# A nanobody against an Olsenella DUF4176 protein

The surface this nanobody covers has two main parts: a strand and loop at the target's N-terminus, and a second strand farther along the chain, with its flanking loops. The target is a DUF4176 domain-containing protein from Olsenella, possibly one domain of it.

Target sequence: MGIGTTYLPIGSVVELKGGERPLMVAAVMARDGNSGRLWDYMGYPYPEGRRDVASDYFFDGDMIESLLHLGYFNDETMAFQSFLAEQEGEYRRQRKESRGEDRS

Starting nanobody: QVQLVESGGGLVQPGGRLRLSCAASGFTSPILLMQWYRQSPGTERELVAAIIIKYGSTDYGDSVKGRFTISRDNAKTTVYLEMNSLKPEDTATYYCSAKSGNTQYWGRGTQVTVSS

Numbering runs sequentially along each chain, without an antibody scheme. Every structure and binding outcome here comes from prediction, and none is measured.

At the start, the binder's CDR3 and adjoining framework lie along target residues 1 to 8, while CDR1 and CDR2 cover residues 64 to 70. Mutations are always in the binder. Each design is made from, and compared with, the best one so far, called the parent.

## CDR2 and CDR3 along the two strands

Q: Binder Ser57 in CDR2 has no steady contact. Gln104 in CDR3 pairs its backbone with target Gly4, and both touches and hydrogen-bonds to Thr6. Does Ser57Gln + Gln104Thr tend to improve or spoil predicted binding?

A: It tends to improve it, and this design becomes the parent. Thr104 keeps the same contacts, while Gln57 just reaches target Leu68 and His69. The longer reach may help, but neither mutation is tested alone.

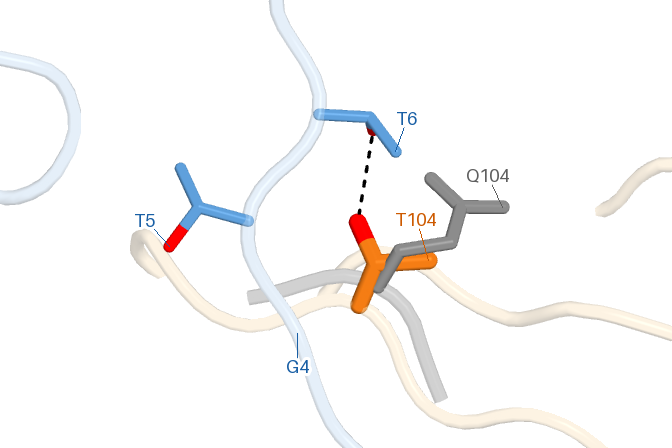
Gln104Thr beside target Gly4, Thr5 and Thr6, with the old side chain gray, the new one orange and target residues blue. In every panel, a dashed line is a polar contact in that particular model; a bond that most other predictions lack is treated as absent in the text.

Q: Binder Gln57 grazes target Leu68 and His69, and Asn102 in CDR3 rests on Gly61. Does Gln57Tyr + Asn102Trp improve modelled binding?

A: No, it makes it far worse, and the parent stays. The complex cannot be modelled with confidence, so there are no new contacts to interpret. One or both rings may be too bulky.

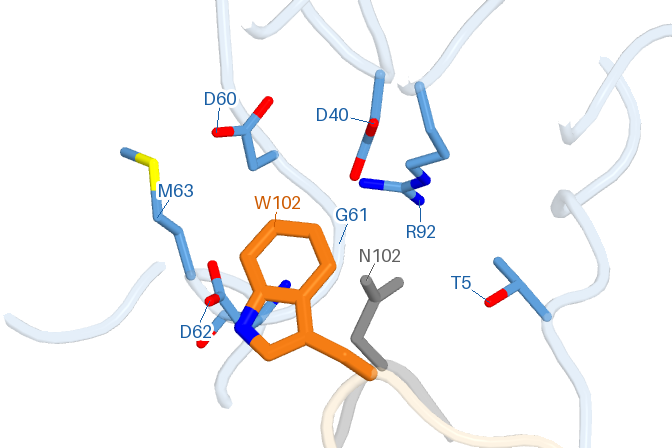
Asn102Trp laid onto the parent's pose, near target Asp40, Gly61, Asp62 and Arg92.

Q: Binder Tyr55 in CDR2 lies against target Leu67 and Leu68. Lys99 in CDR3 touches Leu8 and hydrogen-bonds to the Thr6 backbone. Is Tyr55Thr + Lys99Trp expected to increase affinity?

A: Yes, an increase is expected, and both carry forward. Trp99 keeps the lysine's contacts, Thr55 only brushes the leucines, and binder Lys54 gains a salt bridge to target Glu15. Removing the tyrosine may let CDR2 settle differently, or an uncharged residue may suit Leu8 better.

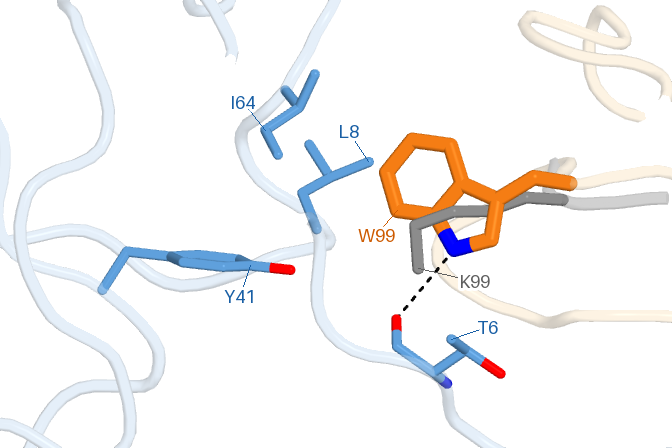
Lys99Trp beside target Thr6, Leu8, Tyr41 and Ile64.

Q: Binder Ala50 in CDR2 grazes target Leu70, and Asn102 rests on Gly61. Is the Ala50Val + Asn102Tyr variant predicted to be a stronger binder?

A: No, a weaker one, so the parent stays. Val50 meets Leu70 and Tyr102 covers Gly61 and Asp62, but the pose shifts. Binder Tyr37, Tyr105 and Trp106 lose contacts with target Met78, Ile3 and Gly2, respectively. Added bulk may push the nanobody out of place.

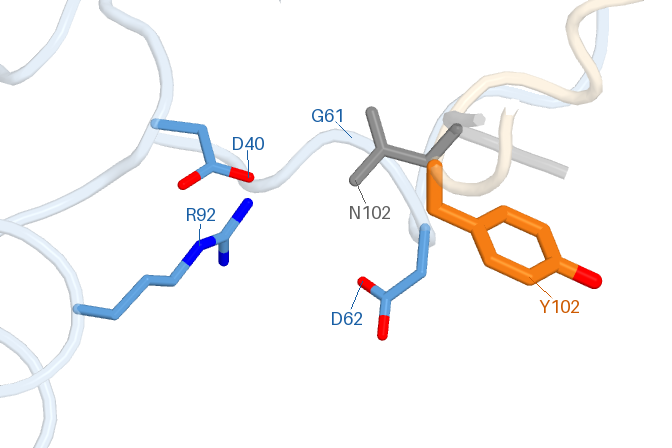
Asn102Tyr among target Asp40, Gly61, Asp62 and Arg92.

Q: Binder Asn102 touches target Gly61, while Thr104 hydrogen-bonds to Thr6 and pairs with the Gly4 backbone. Does Asn102His + Thr104Val tend to help or spoil predicted binding?

A: It tends to spoil it, and neither is kept. His102 pairs with the Thr6 backbone and touches target Arg92. Val104 still pairs with Gly4, but lacks the hydroxyl to bond with Thr6, and binder Trp99 also loses its bond there. Those losses may contribute, though the histidine could equally be responsible.

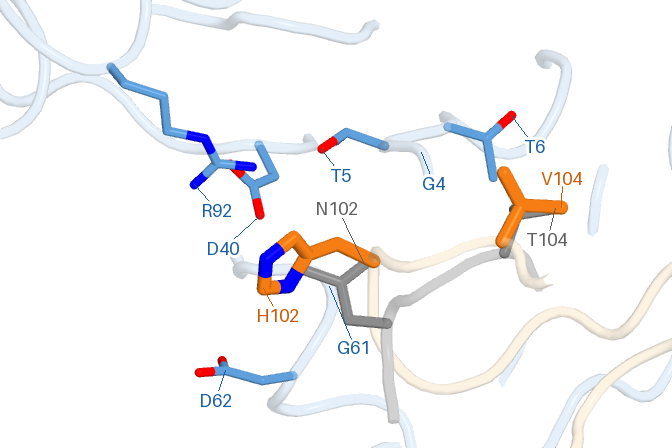
Thr104Val and Asn102His with target Gly4, Thr6, Gly61 and Arg92.

Q: Binder Lys54 in CDR2 forms a salt bridge with target Glu15. Trp99 touches Leu8 and bonds to the Thr6 backbone. Does Lys54Phe + Trp99Leu improve computed binding?

A: No, it makes it worse, and the parent stands. Phe54 lies on target Ser66 and Leu68, and Leu99 keeps only the Leu8 contact. A neutral ring cannot complement the glutamate's charge, a plausible cost, though position 99 changes too.

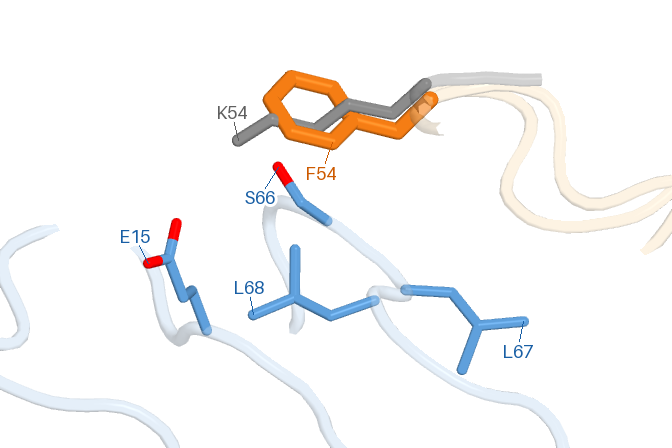
Lys54Phe near target Glu15, Ser66, Leu67 and Leu68.

Q: Binder Trp99 touches target Leu8, Thr104 pairs with Gly4, and both hydrogen-bond to Thr6. Is Trp99Leu + Thr104Gln expected to raise affinity?

A: No, little change is expected, and the parent is retained. Both new residues touch Thr6 without hydrogen-bonding to it, while binder Asn102 gains a backbone pairing there. Leucine seems tolerable at 99, which casts more suspicion on Lys54Phe in the previous design.

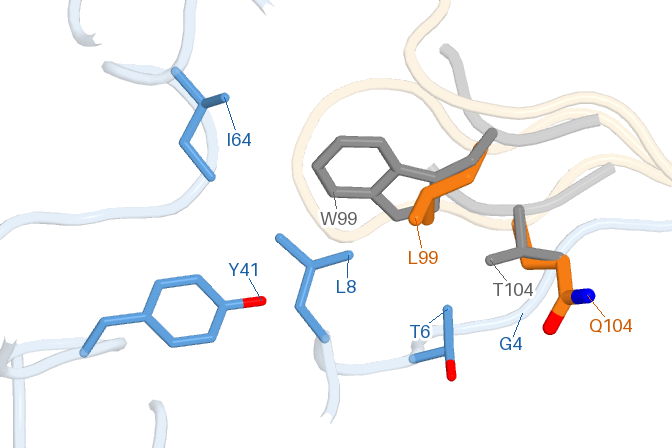
Thr104Gln and Trp99Leu beside target Gly4, Thr6 and Leu8.

## CDR1 and CDR3 around the target's residues 61 to 66

Q: Binder Leu32 in CDR1 sits against target Ser66, and Asn102 against Gly61. Is the Leu32Arg + Asn102Gly variant modelled as a stronger binder?

A: No, as a weaker one, and it is set aside. Arg32 gains a salt bridge and a hydrogen bond with target Glu65, while Gly102 only skims Gly61 and Asp62. Binder Trp99 loses its bond to Thr6. The new charge pair apparently cannot repay the loss of the leucine, the asparagine or both.

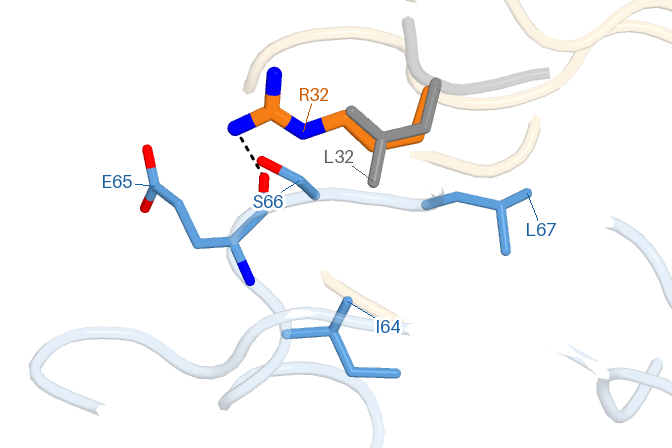
Leu32Arg beside target Ile64, Glu65, Ser66 and Leu67.

## CDR3 and its neighbouring loops at the N-terminal strand

Q: Binder Thr104 pairs with the target's Gly4 backbone and hydrogen-bonds to Thr6. Does Thr104Gly tend to improve or spoil predicted binding?

A: It spoils it badly, so the parent stays. The Gly4 pairing survives, but position 104 loses Thr6, as does the hydrogen bond from binder Trp99. This single mutation suggests that a side chain is needed here, probably to cover Thr6 and to restrain a strand that glycine leaves flexible.

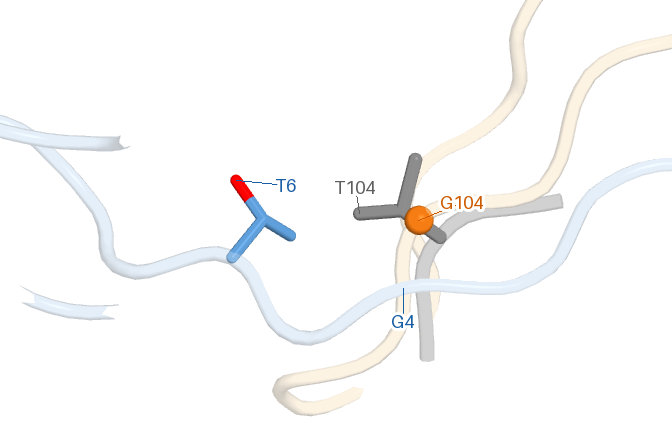
Thr104Gly beside target Gly4 and Thr6.

Q: Binder Ile52 in CDR2 touches target Leu67, His69 and Leu70. Gly101 in CDR3 has no steady contact, and Thr104 bonds to Gly4 and Thr6. Does Ile52Ala + Gly101Ser + Thr104Gln improve modelled binding?

A: Yes, and all three enter the parent. Ala52 touches only Leu67, Ser101 hydrogen-bonds to the target's Asp62 backbone, and Gln104 keeps the Gly4 pairing while resting on Thr6. Binder Thr55 gains a bond to the Leu68 backbone and Pro30 meets Glu65, although Trp99 loses its Thr6 bond. A smaller residue at 52 may let CDR2 sit closer, but the credit cannot be divided.

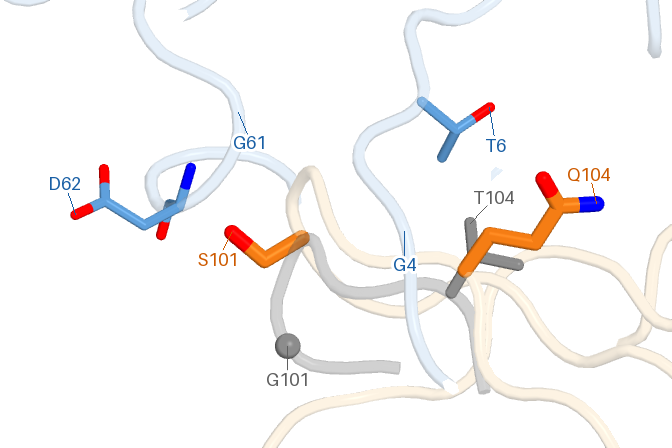
Thr104Gln and Gly101Ser with target Gly4, Thr6, Gly61 and Asp62.

Q: Binder Leu33 in CDR1 lies on target Leu67 and Leu70. Asn102 now pairs with the Thr6 backbone and makes further bonds to the backbones of Thr6 and Gly61. Is Leu33Val + Asn102Leu expected to increase affinity?

A: No, a decrease is expected, and the parent holds. Val33 touches the same leucines. Leu102 keeps the backbone pairing and meets target Tyr7, Asp40, Tyr41 and Gly61, but its side chain cannot hydrogen-bond. It may be a poor match for these polar surroundings.

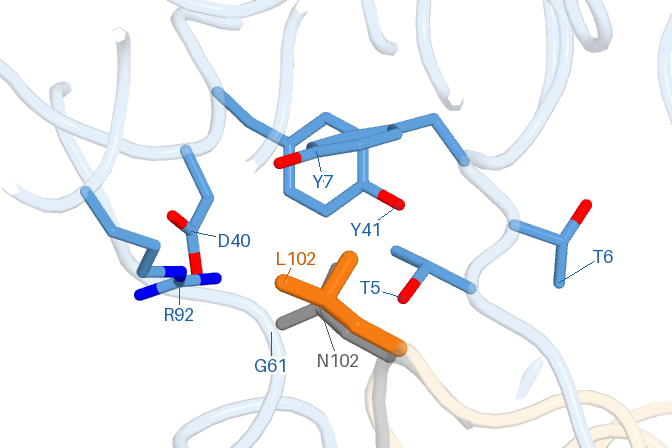
Asn102Leu among target Thr6, Tyr7, Asp40, Tyr41 and Gly61.

Q: Binder Thr103 in CDR3 only brushes target Ile3, Gly4 and Thr6. Is the Thr103Ile variant predicted to bind more strongly?

A: No, about as well, so it is not adopted. Ile103 settles against Ile3. Binder Asn102 trades a Thr6 bond for bonds to target Asp40 and Tyr41, and Ser101 loses its Asp62 bond. Gains and losses may cancel.

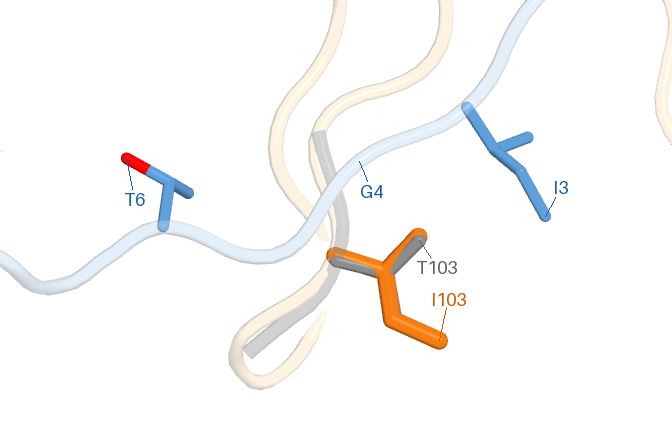
Thr103Ile beside target Ile3, Gly4 and Thr6.

Q: Binder Gln57 touches target His69 and bonds to the Leu70 backbone. Trp99 now lies against Thr6, Tyr7, Leu8 and Phe73. Does Gln57Ser + Trp99Lys tend to improve or spoil computed binding?

A: It tends to spoil it, and both reversions are dropped. Ser57 bonds to His69 but no longer reaches Leu70. Lys99 bonds to the Thr6 backbone and touches Leu8, without the aromatic contacts. Shorter reach at 57, or a charge beside nonpolar residues at 99, could explain the decline.

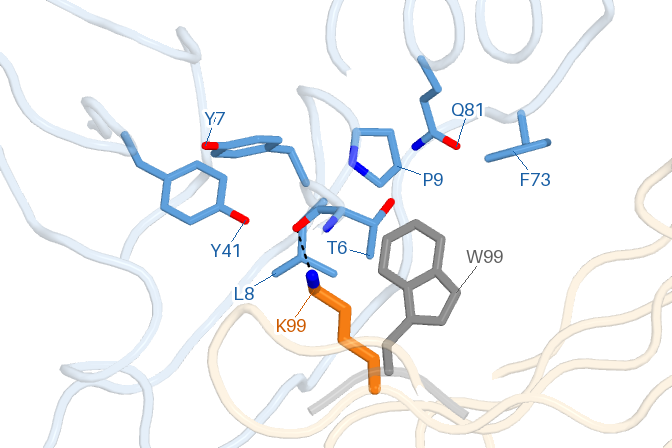
Trp99Lys near target Thr6, Tyr7, Leu8 and Phe73.

Q: Binder Thr55 touches target Leu68 and bonds to its backbone, while Asn102 bonds to Thr6 and Gly61. Does Thr55Gln + Asn102Ser improve predicted binding?

A: No, it makes it far worse, and the parent stays. Gln55 touches Leu68 without the bond, Ser102 makes only glancing contacts, and binder Lys54 loses its salt bridge to target Glu15. Both replacements are polar, so side-chain length probably matters as well as polarity.

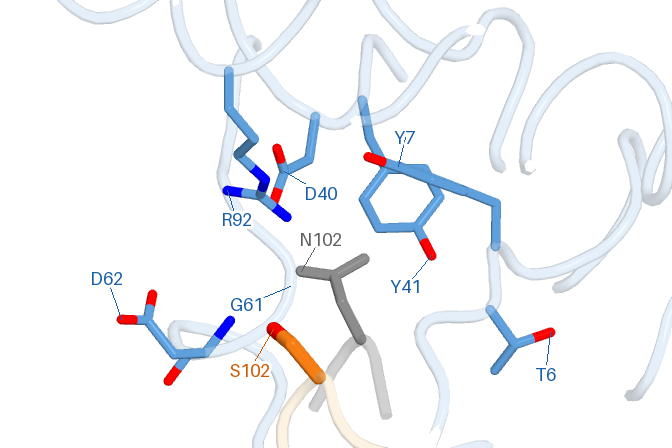
Asn102Ser among target Thr6, Asp40, Tyr41 and Gly61.

Q: Binder Trp99 spreads over target Thr6, Tyr7, Leu8 and Phe73. Is Trp99Ile expected to increase affinity?

A: Yes, an increase is expected, making this the parent. Ile99 touches only Thr6, while binder Asn102 meets target Tyr7 and swaps a Thr6 bond for one to Asp40. The contacts do not readily explain the gain. Isoleucine's branched side chain may favor the strand shape of CDR3.

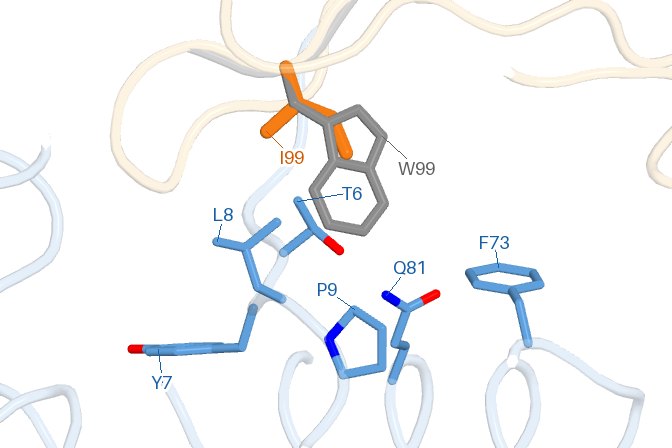
Trp99Ile near target Thr6, Tyr7, Leu8 and Phe73.

## CDR1 against the second strand

Q: Binder Leu32 sits against target Ile64 and Ser66. Is the Leu32Phe variant predicted to be a stronger binder?

A: No, a far weaker one, and it is not kept. Phe32 retains both contacts and adds target Leu67, but binder Pro30 loses Glu65. The rigid ring may fit poorly and displace CDR1, although the contacts change little for so large a drop.

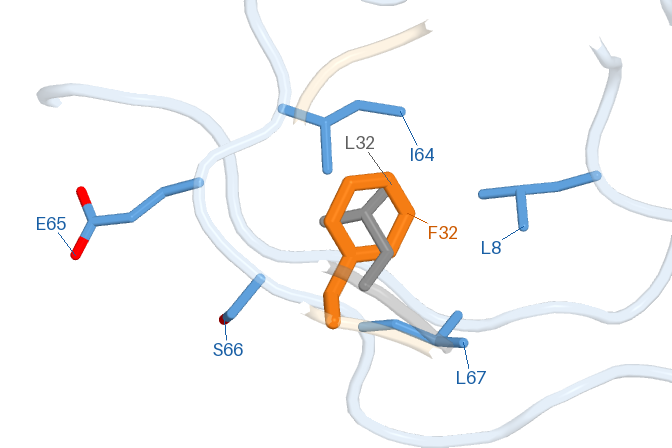
Leu32Phe among target Ile64, Glu65, Ser66 and Leu67.

## What this target wants from a binder

The best design overall is the parent produced by Trp99Ile. Relative to the start, it carries Ile52Ala + Tyr55Thr + Ser57Gln + Lys99Ile + Gly101Ser, with position 104 back to glutamine. Its interface is modelled with confidence, and its predicted binding is far better.

Final nanobody: QVQLVESGGGLVQPGGRLRLSCAASGFTSPILLMQWYRQSPGTERELVAAIAIKTGQTDYGDSVKGRFTISRDNAKTTVYLEMNSLKPEDTATYYCSAISSNTQYWGRGTQVTVSS

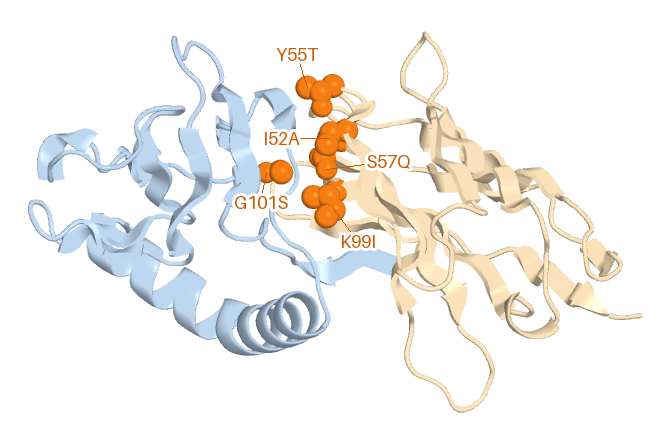
The whole final complex, with the target pale blue, the binder pale orange and side chains that differ from the start as orange spheres.

Along the N-terminal strand, the predictions favor backbone pairing from binder Trp106, Gln104 and Asn102 to target Gly2, Gly4 and Thr6. Glutamine or threonine suits binder position 104, and isoleucine is favored over tryptophan at 99. At 102 they favor asparagine, whose amide reaches target Asp40 and Tyr41. Every design replacing it fares worse, though each carries a second mutation.

Along the second strand, they favor binder Leu32 against target Ile64 and Ser66, and Leu33 against Leu67 and Leu70. The favored CDR2 combines a small Ala52, a positive Lys54 facing target Glu15, and Thr55 and Gln57 bonding to the target backbone at Leu68 and Leu70. Binder Ser101 adds a similar bond at target Asp62. These preferences rest on combined mutations.

The clearest things to avoid, each tested alone, are glycine at binder position 104 and phenylalanine at 32. More tentatively, the predictions disfavor rings at 102 and losing the charge at 54. They favor side chains sized to preserve the backbone pairing and nearby polar bonds over those that simply touch more of the target.